Researcher: The target is the Bacillota ADP-ribose pyrophosphatase YjhB, of the NUDIX family.

Target sequence: MDYIKVMRELIGDRPLLLVGTIVIAFKDDMILLQKRADIGVWGYPGGYMEIGETTEESAKREFKEETGLIANDIKLYGAFAGENRHYTYPNGHEVYCTDIVYTCFDFSQSDNAHDDEVTEVKWFPLNNLPKNIASSQKDIIEKFILEYRK

Starting binder: MAKRVGRIIAEFFRANQDTSEEEIVEKQAAFLADLLAEMEAAADPGSAEDVTTLKTLRMMLSQARDEDKKSQALNNMEQFAIYSETSGEGKRFQ

Predicted starting complex, target first:
């Protein structure tokens, strides 16, 4: 069942609350980001939680699908919500997403290819991040950098 | 109309992919104002899609001109460019 489609039929144009999951994969002072081919901005691997999943299952699934990596040991980092995660889509539908964010320092290669919807993943040093990070995700990366360098 | 607007916004982001968010934020209000004017001139008032697209563009422009909402305008421009080829909210976020 397509949860979002069913909910939209029930609530109309009212804002929808959704849960997303994100993995901050970190190694050697580098962070893994993905680029959307359509508009060329960078962001964390992640996606919407599906009905019946735990947040950990969702985070690992999305990370594997988008990067081809298995997140072996994830730690809850935080939850991010509010107006910075308030999206209005072209058809006028509104979403408030709560992002459940995990860190991961240990990962391995998967046998699977990257998700076809992901065009590029790349490791960036914390001191040389891309300038065009998606606006809704900059608060997460800034908080991580600040806390890591403490 | 939505598809055309989405492609124009996507071109804006591609032209600015080496530009900082701060610099993009300084450009977005003027960009949206010009885009809205063009789309208002081309709109079919009997088209539900055109009416909805113009409403979304006006909302984004209003946000872009509000000192406290400039990042939200940018977020919504990103969503529009990503999802203009679909009729609903996306299945994941960036």
């Amino acid at each position: 069942m397509d949860y979002i489609k069913v909910m939209r039929e029930l609530i109309g144009d009212r804002p929808l609350l959704l849960v997303g999951t994100i993995v901050i994969a970190f190694k050697d002072d580098m962070i893994l980001l993905q680029k959307r081919a359509d508009i060329g901005v960078w962001g964390y691997p992640g996606g919407y939680m599906e009905i019946g999943e735990t947040t950990e299952e969702s985070a690992k699934r999305e990370f594997k699908e988008e990067t081809g990596l298995i997140a072996n040991d994830i730690k809850l980092y935080g939850a991010f919500a509010g107006e910075n995660r308030h999206y209005t889509y072209p058809n006028g539908h509104e979403v408030y997403c709560t992002d459940i964010v995990y860190t991961c320092f240990d990962f391995s290669q998967s046998d699977n290819a990257h998700d076809d919807e992901v065009t590029e993943v790349k490791w960036f040093p914390l001191n040389n991040l891309p300038k065009n990070i998606a606006s809704s995700q900059k608060d997460i990366i800034e908080k991580f950098i600040l806390e890591y360098r403490k | 109309m939505a598809k055309r607007v989405g492609r124009i916004i996507a071109e804006f982001f591609r032209a600015n992919q080496d530009t900082s968010e701060e610099e993009i934020v300084e450009k977005q209000a003027a960009f949206l104002a010009d885009l809205l004017a063009e789309m208002e001139a081309a709109a079919d008032p009997g088209s539900a899609e055109d009416v909805t697209t113009l409403k979304t563009l006006r909302m984004m422009l209003s946000q872009a001109r509000d000192e406290d909402k400039k990042s939200q305008a940018l977020n919504n421009m990103e969503q529009f460019a990503i999802y203009s080829e679909t009729s609903g909210e996306g299945k994941r976020f960036q």

Modeller: All structures and binding changes here are computed predictions, not measurements.

Researcher: What does Q17K do? Binder loop residue Q17 makes a backbone hydrogen bond to target N132.

Modeller: It is predicted to leave binding about the same, so the parent sequence stays. Lysine only grazes N132, and binder E21 loses its hydrogen bond to target S135, suggesting neither bond is essential.

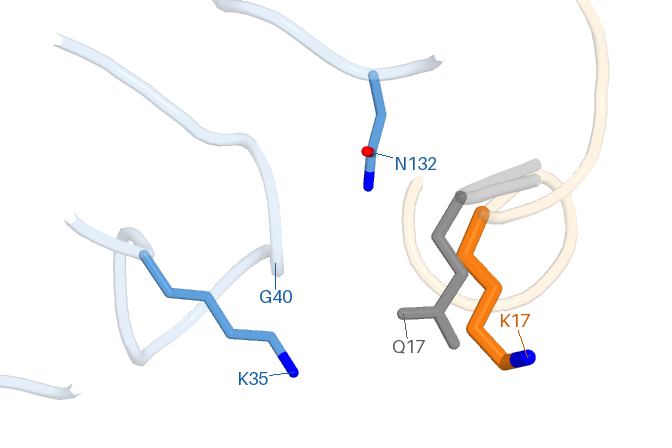
Q17K near target K35, G40 and N132, with the old side chain gray, the new one orange and target residues blue. These views use one predicted model apiece and draw its polar contacts as dashes; the text follows the consensus of the predictions, so the two can differ.

Researcher: And Q79V+S87G? Q79, in binder helix 4, rests against target Y87, while loop residue S87 has no lasting contact.

Modeller: This design is predicted to bind far better and becomes the parent sequence. V79 meets both target Y87 and Y89, and the G87 backbone hydrogen-bonds to target N91. Valine may suit the aromatic patch while glycine lets the loop bend closer, but their contributions cannot be separated.

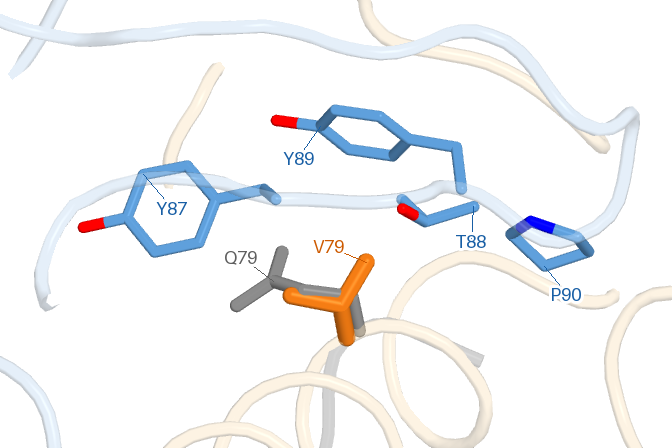
Q79V with target Y87, T88, Y89 and P90.

Researcher: What about S20D, where the binder's loop serine brushes target K131?

Modeller: Predicted binding is essentially unchanged, and the edit is not kept. Despite its opposite charge, aspartate also only brushes K131.

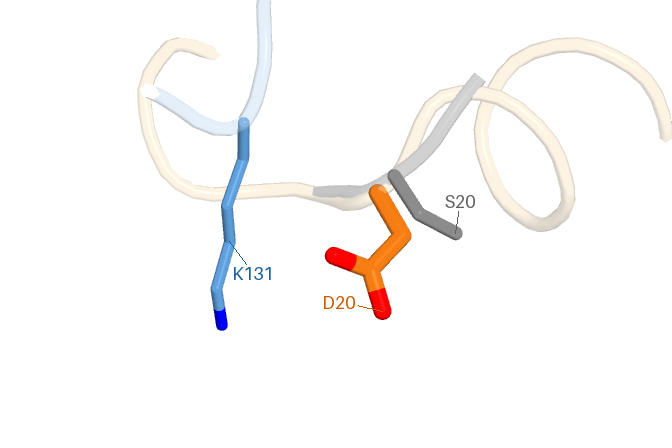
S20D beside target K131.

Researcher: How does T56V fare? This helix 3 threonine lightly touches target Y89, P90 and G92.

Modeller: It is predicted to improve binding and joins the parent sequence. V56 settles against target T88. Replacing a hydroxyl with a methyl probably gives better nonpolar packing at nearly the same size.

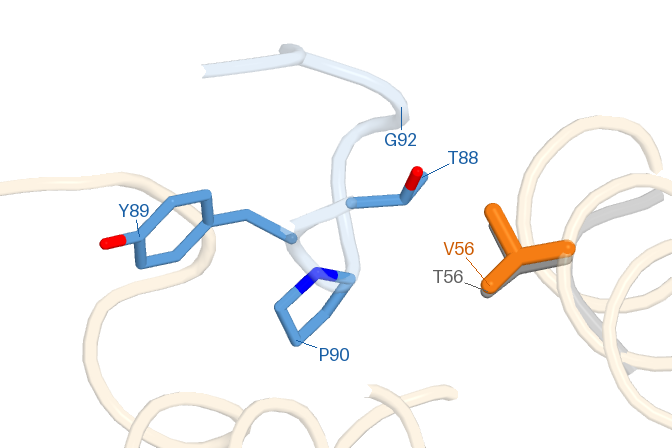
T56V with target T88, Y89, P90 and G92.

Researcher: What of F80Y+Q94S? F80 in helix 4 lies against target P90, and the binder's terminal Q94 skims target Q34 and R36.

Modeller: The pair is predicted to be tolerated without gain, so the parent sequence stands. Y80 keeps a ring on P90, and S94 skims target R36 and Q137. That similarity may explain the result, although binder Q17 loses its bond to target N132 and binder F93 leaves R36.

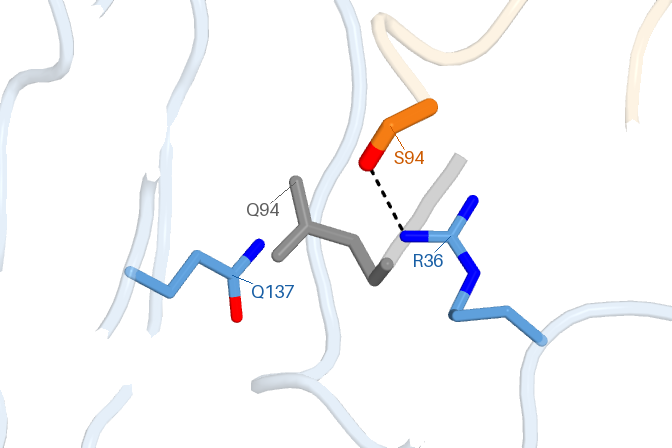
Q94S near target R36 and Q137, with the old binder overlaid on the new pose.

Researcher: And Y83L+S84V in helix 4? Binder Y83 covers target Y89 and P90, while S84 just reaches P90.

Modeller: This design is predicted to bind far worse and is dropped. L83 retains only Y89, and V84 presses on P90. Binder R14 gains a salt bridge to target D38, but binder Q17 and G87 lose their bonds to target N132 and N91. Either losing the ring or adding a branched valine could unsettle the adjoining loop.

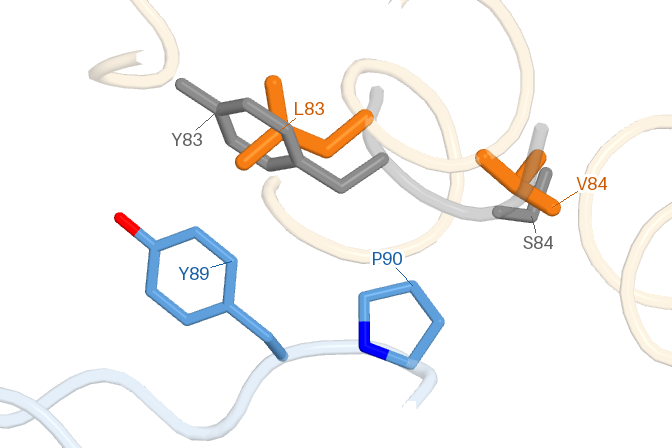
Y83L+S84V with target Y89 and P90.

Researcher: What happens with A10I? This helix 1 alanine has faint contact with target D38 and I39.

Modeller: The edit is predicted to be neutral and is left out. Isoleucine still hardly reaches I39, so its bulk seems to add little. Binder E78 replaces R14 against I39 and loses its bond to the target S135 backbone.

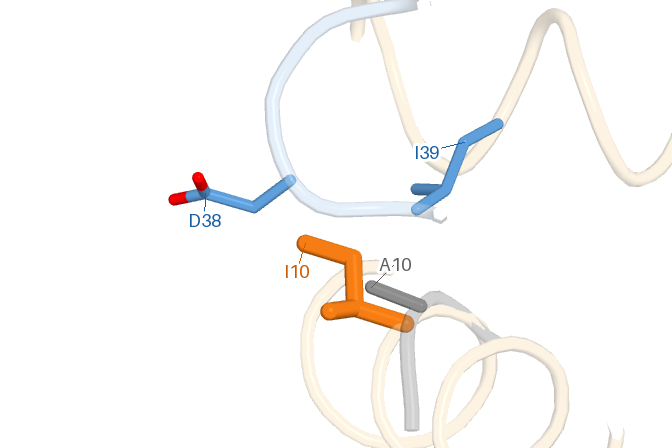
A10I beside target D38 and I39.

Researcher: How about F13L+Q72L? F13 in helix 1 contacts target I39 and V41, and Q72 in helix 4 grazes target E83.

Modeller: Predicted binding holds level, and neither edit is kept. L13 retains I39 but not V41, L72 grazes target E83 and H86, and binder E78 gains contact with I39. A smaller hydrophobic residue apparently suffices at 13.

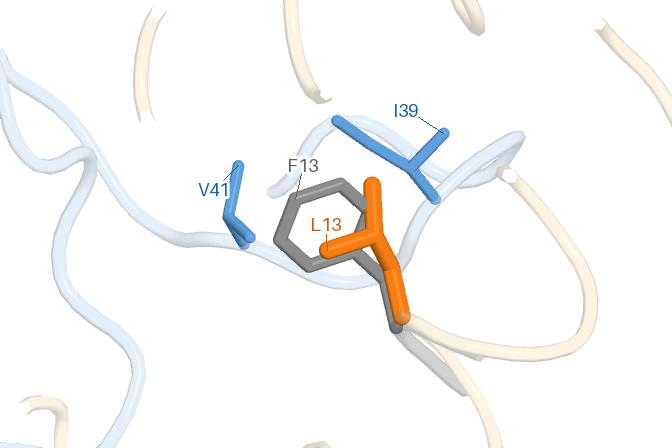
F13L with target I39 and V41.

Researcher: And E21L? This helix 2 glutamate hydrogen-bonds to target S135 and forms a salt bridge with target K138.

Modeller: It is predicted to be tolerated, leaving the parent sequence as it is. Leucine gives up both interactions and leans on K138. Packing against the lysine's hydrocarbon stem may compensate.

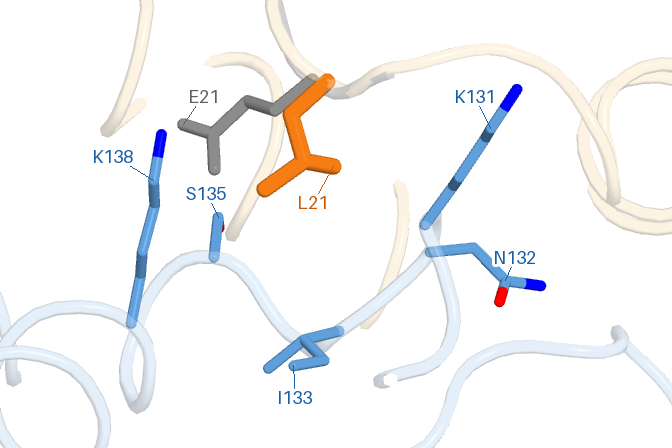
E21L near target K131, N132, I133, S135 and K138.

Researcher: What does E89F do? Binder loop residue E89 sits among target I4, R8, Y89, H93 and V95, with a salt bridge to R8 and a hydrogen bond to H93.

Modeller: It is predicted to impair binding and is discarded. Phenylalanine keeps only target I4 and Y89. Binder G87 also loses its bonds to target N91, and binder R92 leaves target Y48. The carboxylate probably anchors this loop in a way a ring cannot.

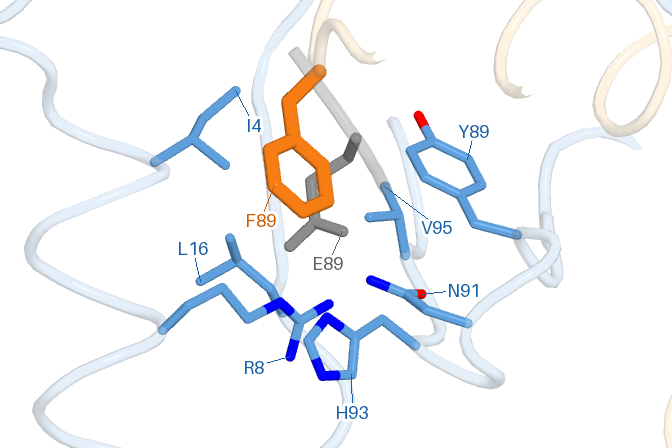
E89F among target I4, R8, L16, Y89, N91, H93 and V95.

Researcher: And N76H+E89W+Q94F? Binder N76 in helix 4 hydrogen-bonds to the target T88 backbone, E89 pairs with target R8 and H93, and Q94 skims target Q34 and R36.

Modeller: Together they are predicted to be severely damaging, and none is kept. H76 preserves the bond, H76 and F94 contact target Y87, and W89 spreads over target I4, L18, Y48, Y89 and V95. However, the R8 and H93 interactions vanish, as do binder V56's packing on T88 and G87's bond to the target N91 backbone. Losing glutamate again plausibly contributes, though no edit is isolated.

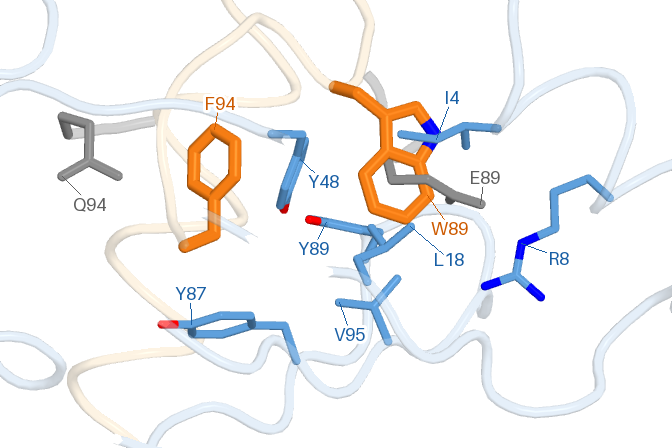
E89W+Q94F with target I4, R8, L18, Y48, Y87, Y89 and V95.

Researcher: What about Y83F, at the binder tyrosine lying over target Y89 and P90?

Modeller: Binding is predicted to stay similar, so the parent sequence keeps tyrosine. Phenylalanine holds both contacts, suggesting the hydroxyl is dispensable.

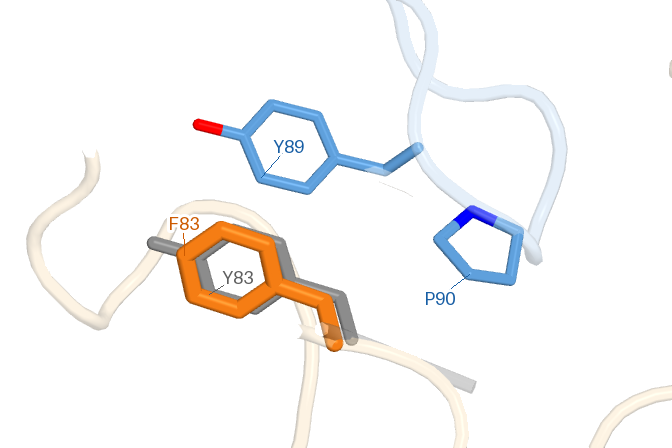
Y83F beside target Y89 and P90.

Researcher: How does F80W+I82F fare? In helix 4, F80 touches target P90, and I82 touches target R36 and I39.

Modeller: This design is predicted to bind about equally and is not adopted. F82 keeps the same partners, while W80 adds target Y89 and a hydrogen bond to the target T88 backbone. Binder Y83 loses Y89, and G87 loses its bonds to target N91, so gains and losses may cancel.

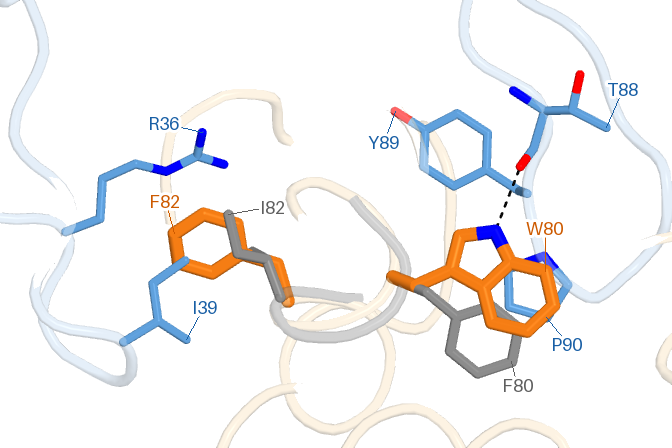
F80W+I82F with target R36, I39, T88, Y89 and P90.

Researcher: And A81Y+Q94V? A81 in helix 4 rests on target I39, and Q94 lightly touches target Q34 and R36.

Modeller: The pair is predicted to impair binding greatly and is dropped. Y81 keeps I39 and hydrogen-bonds to target D38, while V94 makes only glancing contacts. Binder V56 leaves target T88, I82 leaves I39, and G87 loses its bond to the target N91 backbone. The bulky tyrosine may shift the binder, but valine's part cannot be excluded.

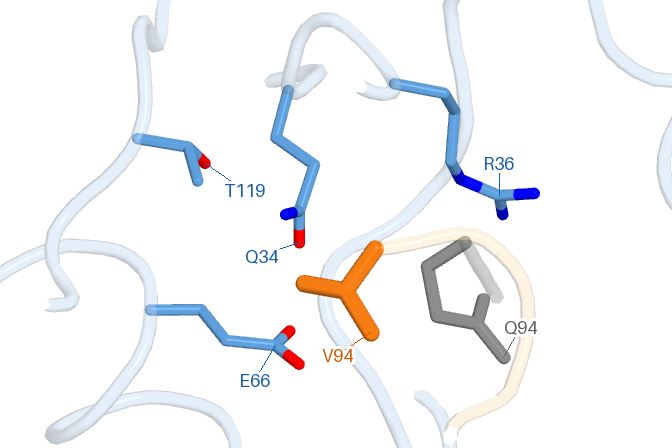
Q94V near target Q34, R36, E66 and T119, with the old binder overlaid on the new pose.

Researcher: What of A2R+R14L+S20D? In helix 1, A2 has no stable contact, while R14 touches target I39 and hydrogen-bonds to the target D38 backbone. Loop residue S20 brushes target K131.

Modeller: The combination is predicted to be advantageous and becomes the parent sequence. R2 reaches target P90, L14 keeps I39 without the hydrogen bond, and D20 forms a salt bridge with K131. Added packing and charge pairing may both help. Since S20D alone is neutral in an earlier parent sequence, the gain may depend on its companions.

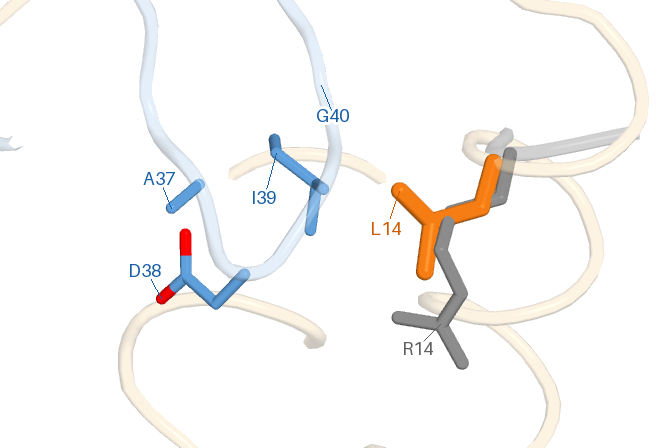
R14L with target A37, D38, I39 and G40.

Researcher: Which design is best overall?

Modeller: The one carrying A2R+R14L+S20D+T56V+Q79V+S87G, predicted to bind far better than the start: MRKRVGRIIAEFFLANQDTDEEEIVEKQAAFLADLLAEMEAAADPGSAEDVTTLKVLRMMLSQARDEDKKSQALNNMEVFAIYSETGGEGKRFQ

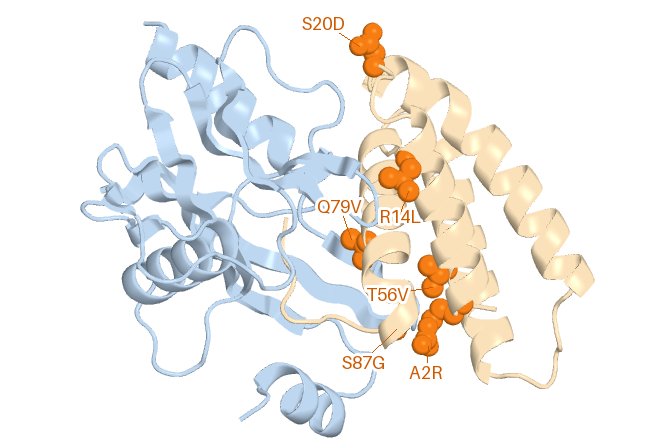
The final complex, with the target pale blue, the binder pale orange and side chains that differ from the start as orange spheres.

Researcher: What does this target want from a binder?

Modeller: The predictions favor nonpolar packing along target Y87 to P90, with valines at binder positions 56 and 79 and aromatic rings at 80 and 83. In the following loop, they favor glycine at 87, by target N91, and glutamate at 89, facing target R8 and H93. Hydrophobic residues at binder 13, 14 and 82 suit target I39, while binder R2 and D20 add contacts with target P90 and K131. Support for the edits at 79 and 87, and at 2, 14 and 20, comes only from combinations.

The predictions argue against aromatics at binder 89, and against the pairs Y83L+S84V and A81Y+Q94V. Every design predicted to bind worse loses the backbone bond between binder G87 and target N91, so it seems worth preserving, although one neutral design loses it too.